The target was GrlR, a negative regulator of the type III secretion system, from Alphaproteobacteria.

Target sequence: MLLKGLYKVEFETPRRKAVGVIFASDGRLHGGSSAFAYIGAYEQQGQTIQGTITARRHTSDPAIQSVFGVDEVRVDFHGSTIGDYAQVEGMAAEAPSLGFKALLTRISQ

Starting nanobody sequence: EVQLVESGGGLVQAGGSLRLSCAASGFTVGDNNMYWYRQAPGKEREWVAAIYTDGSTDYADSVKGRFTISRDNSKNTVYLQMNSLKPEDTAVYYCNVDIMVGPFDFRQYWGQGTQVTVSS

This is the structural model for those sequences.
């Protein structure tokens, strides 16, 4: 199954859980919040996916902070697709103890 | 609406104890990381203690062994038990919650604070 469309993303780090959305199309990933943009790229071979995502602050709001403690971070991830789902794991070089896991569920094409 | 209301502060002699409470509304305490901070006169606000969603806790070095953070999910309340108080612990104590607003980012909310004064 090709990773493409709008996905619900259930994120998990050792001490935090969150839910959001991300759009995947043609090897590109896009998402955001009121203060951060999430921009990435992925490659898929069969059921295997790998890529990067960058979390970058776009709006100054002192009340909103990154779980990685920085205003820009690149996160490497790898995982696999299972039907309308994908499972990934990742980490950032700036915070290697703060790995994440995510489950992606397709909402729309 | 998210609200945090601290209570339990007061005047206490050095070596004494106080228990602070943080009553929360607009979110579930057990589903979020909860924190205590403090701010002494003329100083920047500093982190004191954390209790995480998995129930684990963490403390600033200056309070380890003397302070204990806990929660009661049935009352939607977080506590800070402060023992062996020192004059250096004199500060306004703030309750804080981080509420996720995106996959990797969160918004901080603060209470109004409660004054703790430790006399020598």
């Amino acid at each position: 199954m090709l990773l493409k469309g709008l996905y619900k993303v259930e994120f998990e780090t050792p001490r935090r859980k969150a839910v959001g959305v991300i759009f995947a199309s043609d090897g590109r990933l896009h998402g955001g919040s009121s203060a951060f943009a999430y921009i990435g790229a992925y490659e898929q071979q069969g059921q295997t996916i790998q890529g990067t995502i960058t979390a970058r602050r776009h709006t100054s709001d002192p009340a909103i902070q990154s779980v990685f403690g920085v205003d820009e971070v690149r996160v490497d991830f790898h995982g696999s697709t299972i039907g309308d789902y994908a499972q990934v794991e990742g980490m950032a070089a700036e915070a290697p103890s703060l790995g994440f896991k995510a489950l992606l569920t397709r909402i729309s094409q | 609406e998210v609200q945090l209301v601290e209570s339990g502060g007061g005047l206490v002699q050095a070596g004494g104890s106080l228990r602070l409470s943080c009553a929360a509304s607009g979110f579930t305490v057990g589903d979020n990381n909860m924190y205590w901070y403090r701010q002494a006169p003329g100083k920047e606000r500093e982190w004191v203690a954390a209790i995480y969603t998995d129930g684990s806790t963490d403390y600033a070095d200056s309070v380890k062994g003397r302070f204990t953070i806990s929660r009661d999910n049935s009352k939607n309340t977080v506590y800070l038990q402060m023992n062996s108080l020192k004059p250096e612990d004199t500060a306004v104590y703030y309750c804080n919650v981080d509420i996720m607003v995106g996959p990797f980012d969160f918004r901080q909310y603060w209470g109004q604070g409660t004054q703790v004064t430790v006399s020598s």

All structures and effects on binding described here were computed rather than measured.

## Design 1: Pro103

Engineered into the starting nanobody, the change of proline 103 to isoleucine in CDR3 (numbered sequentially along the chain) was predicted to tighten binding. Proline had rested against target Phe11 and Tyr38, whereas isoleucine contacted Val9, Gly20 and Tyr38 and formed a backbone hydrogen bond to Tyr38. Neighboring binder Phe104 exchanged target Phe100 for Ile53. The gain may have come from a longer hydrophobic side chain and a backbone amide hydrogen, which proline lacks. This became the working design.

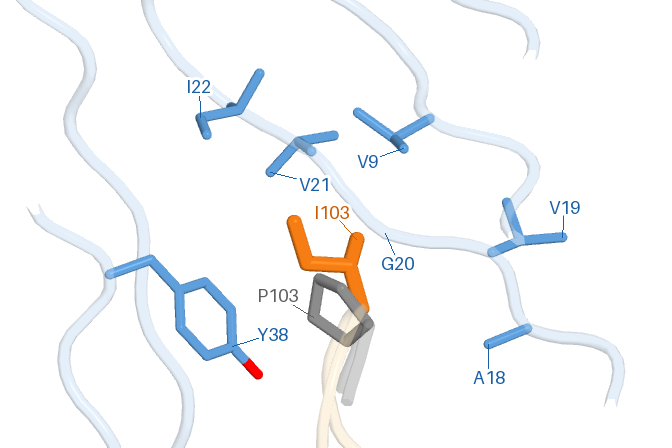
Proline 103 to isoleucine, with the old side chain gray, the new one orange and target residues, including Val9, Gly20 and Tyr38, blue. In every panel, a dashed line is a polar contact in that particular model; a bond that most other predictions lack is treated as absent in the text.

## Design 2: Asp98

The design changing aspartate 98 to alanine in CDR3 matched the working design in predicted binding. The salt bridge to target Arg16 disappeared, as did the packing of binder Phe104 against target Val67. The salt bridge thus appeared dispensable by itself, but the change was not kept.

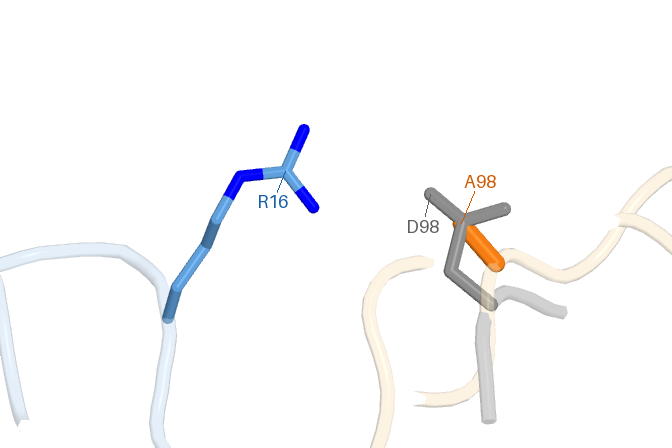
Aspartate 98 to alanine, beside target Arg16.

## Design 3: Tyr35

Changing tyrosine 35 to leucine in CDR1 was predicted to be about neutral for binding. Tyrosine had only grazed target Arg15 and Arg16, which may explain why little was lost when leucine made no lasting contact. Binder Phe104 regained target Phe100, and the working design was unchanged.

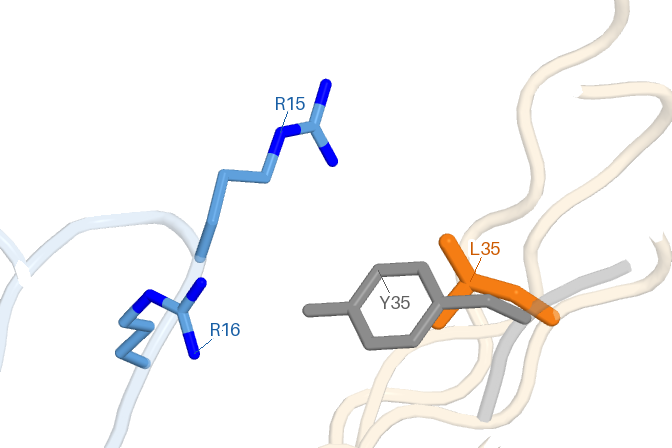
Tyrosine 35 to leucine, near target Arg15 and Arg16.

## Design 4: Phe104 and Arg107

Relative to the working design, changing phenylalanine 104 to glutamate and arginine 107 to alanine, both in CDR3, made the predicted interaction far weaker. No reliable complex was obtained. Phe104 had occupied a hydrophobic pocket formed by target Phe11, Tyr38, Ile53, Ala55, Val67 and Phe68, while Arg107 had formed a salt bridge with target Asp61. Burying a carboxylate and removing a charge pair could both have contributed, and neither change was kept.

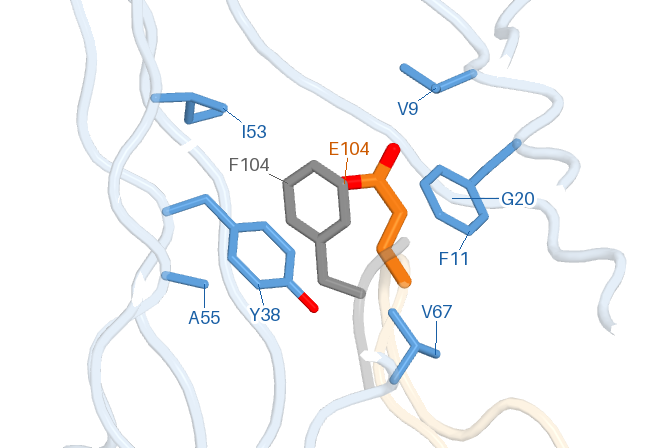
Phenylalanine 104 to glutamate, laid onto the earlier pose among target residues including Phe11, Tyr38 and Ile53.

## Design 5: Ile103 and Phe106

Introduced together into CDR3, isoleucine 103 to leucine and phenylalanine 106 to serine roughly preserved predicted binding. Leucine kept isoleucine's contacts and added target Val19 and Ile22. Serine retained the backbone hydrogen bond with target Gln65 but lost the ring's packing against Arg16, Gln65, Ser66 and Val67.

Elsewhere, binder Thr53 and Ser56 gained hydrogen bonds to target Arg15, and binder Met100 reached Arg16. Binder Phe104 lost its bond to target Tyr38 and its packing against Val67, and binder Gln108 lost its bond to Gln65. These gains and losses may have cancelled. The pair was not carried forward.

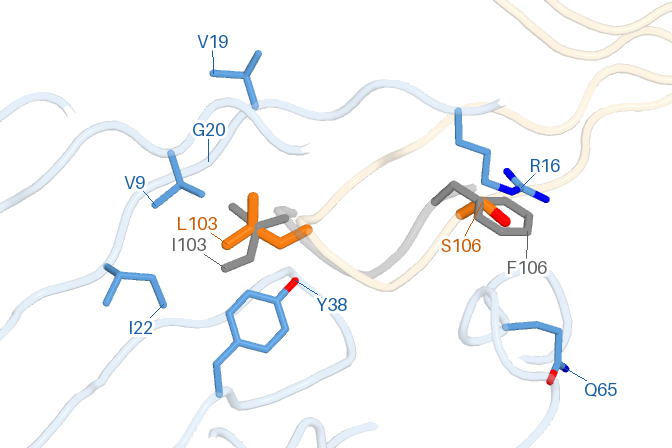
Isoleucine 103 to leucine and phenylalanine 106 to serine, with target residues including Val9, Arg16, Tyr38 and Gln65.

## Design 6: Asp98 and Phe104

The combination of aspartate 98 to tryptophan and phenylalanine 104 to methionine fell far below the working design in predicted binding. The nanobody could not be placed with confidence, and the pair was discarded. A bulky ring may have crowded target Arg16, or flexible methionine may have filled the hydrophobic pocket poorly, but the effects could not be separated.

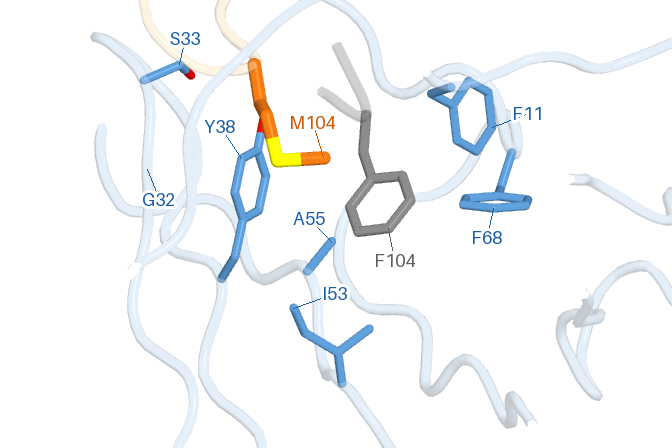
Phenylalanine 104 to methionine, laid onto the earlier pose near target Phe11, Tyr38 and Phe68.

## Design 7: Phe104

Phenylalanine 104 to alanine was predicted to be detrimental to binding. Alanine kept the backbone hydrogen bonds to target Tyr38 and Val67 and still touched Phe11 and Tyr38, but no longer packed against Ile53, Ala55, Val67 or Phe68. Binder Ile103 gained target Ile22, while its backbone bond to Tyr38 gave way to one from binder Asp105. An underfilled pocket was the likely cost, and phenylalanine was retained.

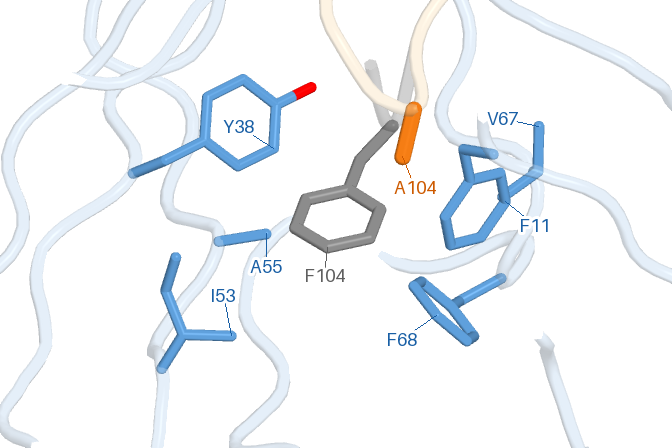
Phenylalanine 104 to alanine, with target Phe11, Tyr38, Ile53, Ala55, Val67 and Phe68.

## Design 8: Phe104

Compared with the working design, phenylalanine 104 to tyrosine weakened the modelled interaction. Tyrosine kept most pocket contacts and reached target Val75, but lost the packing against Val67 and the backbone hydrogen bond to Tyr38. Binder Asp54 gained a contact with target Pro14. The added hydroxyl was probably ill suited to so nonpolar a site, and the change was set aside.

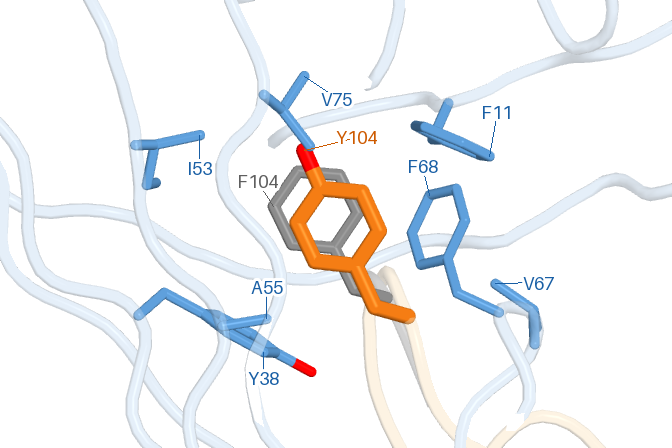
Phenylalanine 104 to tyrosine, among target residues including Tyr38, Phe68 and Val75.

## Design 9: Tyr35 and Asp98

Built into the working design, tyrosine 35 to arginine and aspartate 98 to arginine were predicted to loosen binding greatly. No dependable binding geometry emerged. Binder Tyr35 had lain beside target Arg15 and Arg16, and binder Asp98 had paired with Arg16, so two new positive charges plausibly caused repulsion. Both changes were dropped.

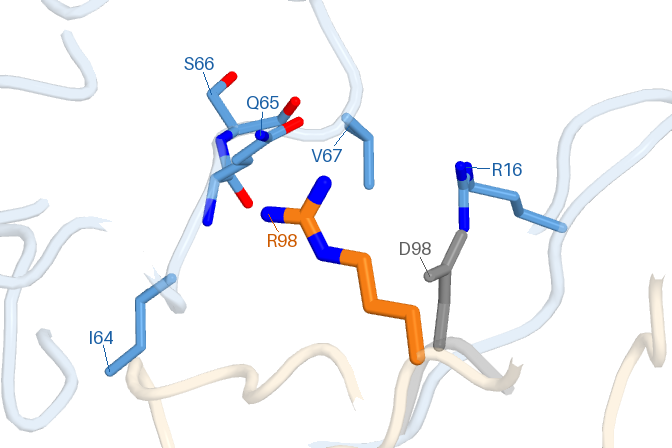
Aspartate 98 to arginine, laid onto the earlier pose near target Arg16 and Ile64 through Val67.

## Design 10: Asp58 and Asp105

The design combining aspartate 58 to tryptophan in CDR2 with aspartate 105 to isoleucine in CDR3 greatly underperformed the working design in predicted binding. Its placement on the target was uncertain. Asp58 had formed a salt bridge with target Arg15, and Asp105 had hydrogen-bonded to target Ser33 and Tyr38 while lying against Phe36 and Ile64. Hydrophobic replacements presumably could not reproduce the polar interactions, although either change might have dominated. Neither was kept.

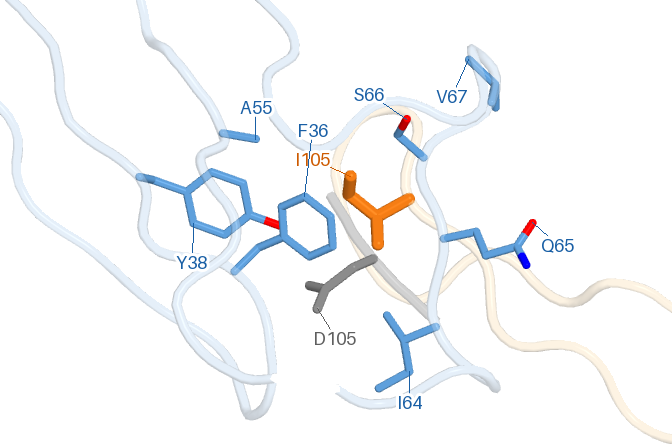
Aspartate 105 to isoleucine, with target residues including Phe36, Tyr38 and Ile64.

## Design 11: Thr53 and Val101

Threonine 53 to leucine in CDR2, together with valine 101 to isoleucine in CDR3, was predicted to benefit binding. Threonine had only brushed target Lys17, whereas leucine lay against Arg15, Arg16 and Lys17, whose long aliphatic stems can accept nonpolar packing. Isoleucine contacted target Ile64, as valine had. Binder Ser56 gained a hydrogen bond to target Arg15, and binder Phe104 traded packing against target Val67 for Phe100. Leucine's broader contact offered one explanation, but neither change was tested alone. Both entered the working design.

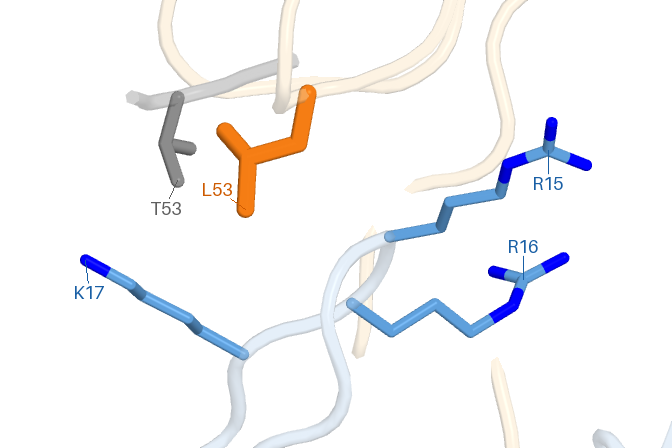
Threonine 53 to leucine, beside target Arg15, Arg16 and Lys17.

## Design 12: Phe104

Relative to the new working design, phenylalanine 104 to tyrosine again made the predicted interaction weaker. Tyrosine gained packing against target Val67 but lost Phe100 and the backbone hydrogen bond to Tyr38. That bond was missing in both tyrosine designs, suggesting that the hydroxyl disturbed how the residue sat in the pocket. Phenylalanine stayed.

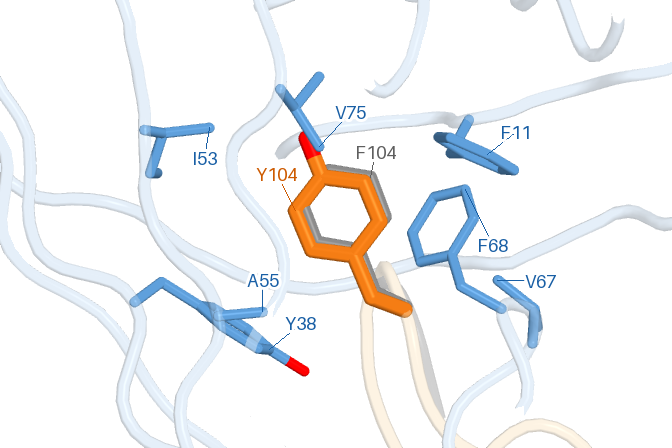
Phenylalanine 104 to tyrosine, with target residues including Phe11, Tyr38 and Val67.

## Design 13: Phe104 and Phe106

Engineered into the working design, phenylalanine 104 to aspartate and phenylalanine 106 to asparagine sharply loosened predicted binding. No trustworthy complex was modelled. Small polar groups had replaced one ring in the hydrophobic pocket and another against target Arg16 and Gln65 through Val67. Lost packing and a buried charge were plausible causes, and the pair was rejected.

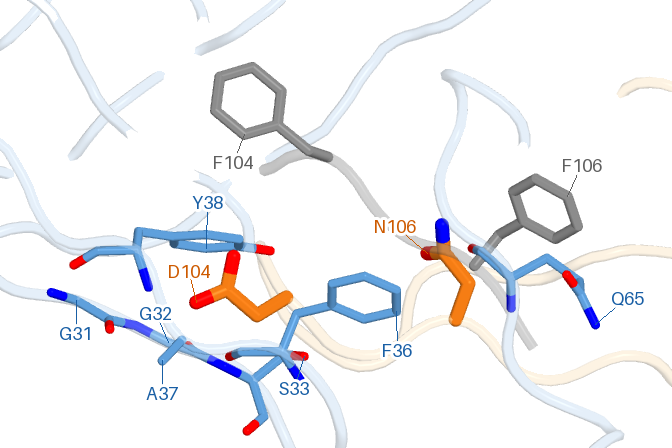
Phenylalanine 104 to aspartate and phenylalanine 106 to asparagine, laid onto the earlier pose near target Ser33, Phe36, Tyr38 and Gln65.

## Design 14: Gly30

The design changing glycine 30 to serine in CDR1 was about level with the working design in predicted binding. Neither residue made a persistent contact with the target, consistent with a position outside the interface. Glycine was retained.

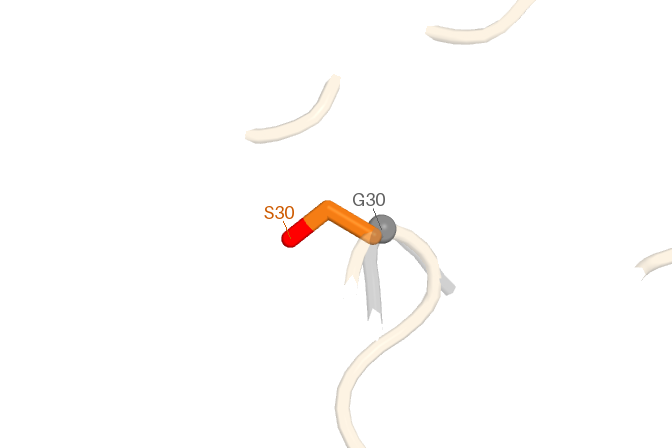
Glycine 30 to serine, with no target residue close enough to be drawn.

## Design 15: Arg107

Arginine 107 to serine was computed to be detrimental to binding. Arginine had paired with target Asp61 and packed against Ala63 and Ile64, whereas serine lost the salt bridge and only skimmed the other two residues. Both charge and length probably mattered, and the change was not adopted.

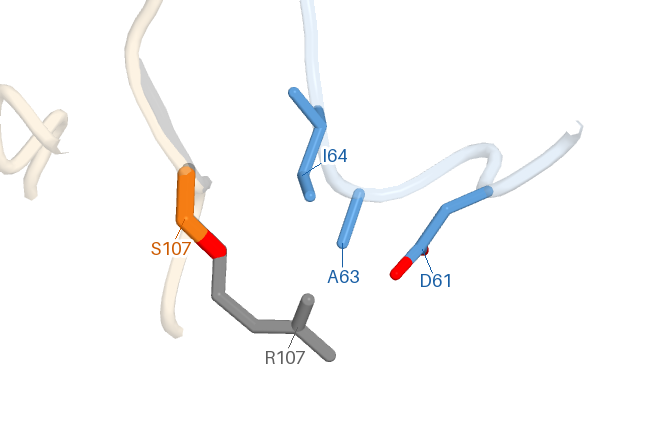
Arginine 107 to serine, with target Asp61, Ala63 and Ile64.

## Design 16: Asp98 and Phe106

Against the working design, aspartate 98 to serine with phenylalanine 106 to methionine made the modelled interaction much weaker. Serine lost the salt bridge to target Arg16. Methionine kept the backbone bond with target Gln65 and contact with Val67, but not the packing against Arg16, Gln65 and Ser66. Binder Asp105 also lost target Ile64.

Each position had tolerated a replacement in design 2 or 5, so releasing both holds on Arg16 at once may have been the problem, although the substitutions and background differed. The pair was discarded.

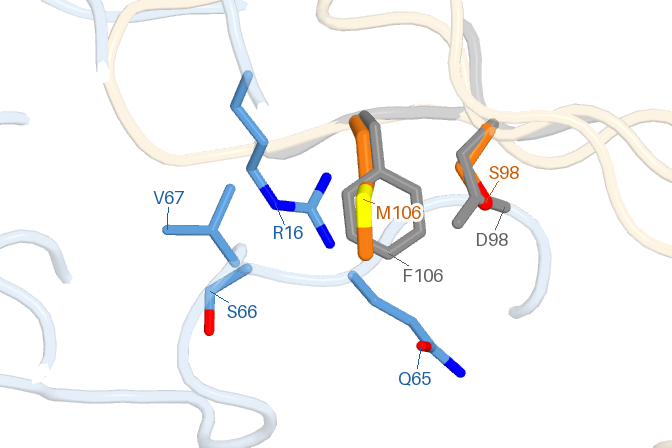
Aspartate 98 to serine and phenylalanine 106 to methionine, with target Arg16, Gln65, Ser66 and Val67.

## Design 17: Tyr52

Introduced into CDR2, tyrosine 52 to aspartate was predicted to loosen binding. A salt bridge to target Arg15 replaced the ring's packing against that residue. Binder Leu53 lost target Arg16 and binder Ser56 lost its bond to Arg15, although binder Met100 gained Arg16. A charge pair, which must compete with water, apparently did not compensate for the aromatic contact and its neighbors. Tyrosine was kept.

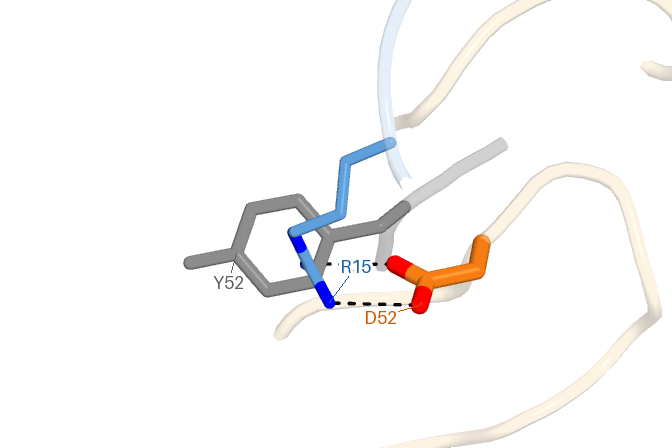
Tyrosine 52 to aspartate, beside target Arg15.

## Final design and target preferences

Design 11 was the best overall, carrying proline 103 to isoleucine, threonine 53 to leucine and valine 101 to isoleucine. Its predicted binding was far better than that of the starting nanobody, and its interface was modelled with moderate confidence.

Final sequence: EVQLVESGGGLVQAGGSLRLSCAASGFTVGDNNMYWYRQAPGKEREWVAAIYLDGSTDYADSVKGRFTISRDNSKNTVYLQMNSLKPEDTAVYYCNVDIMIGIFDFRQYWGQGTQVTVSS

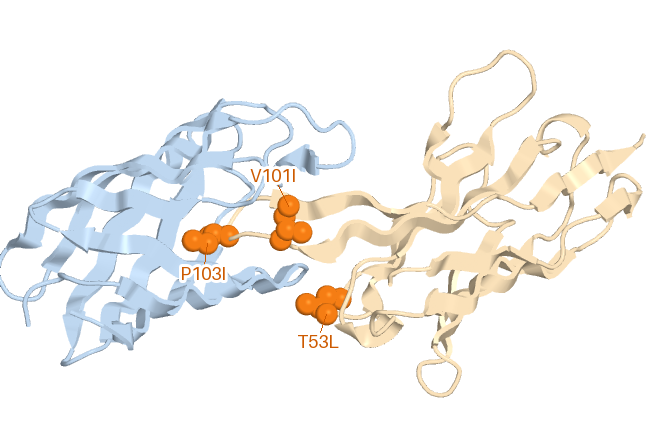
The final complex, with the target pale blue, the binder pale orange and side chains that differ from the start as orange spheres.

The predictions favored a binder anchored by CDR3, with Phe104 in the target's hydrophobic pocket around Phe11, Tyr38 and Phe68. Beside it, they preferred isoleucine to proline at binder position 103, where leucine was tolerated in a paired change. They also favored a long, positive side chain at binder position 107, facing target Asp61. Binder Asp105 and Asp58 supplied polar contacts that appeared worth preserving, though they were only tested together.

Along target Arg15 to Lys17, the predictions favored packing as well as complementary charge: aromatic Tyr52 on the binder, Leu53 introduced together with Ile101, and probably at least one of Asp98 and Phe106 against target Arg16. They disfavored a smaller or more polar residue at binder position 104, serine at 107, added positive charge at 35 and 98 together, and trading the ring at 52 for a salt bridge.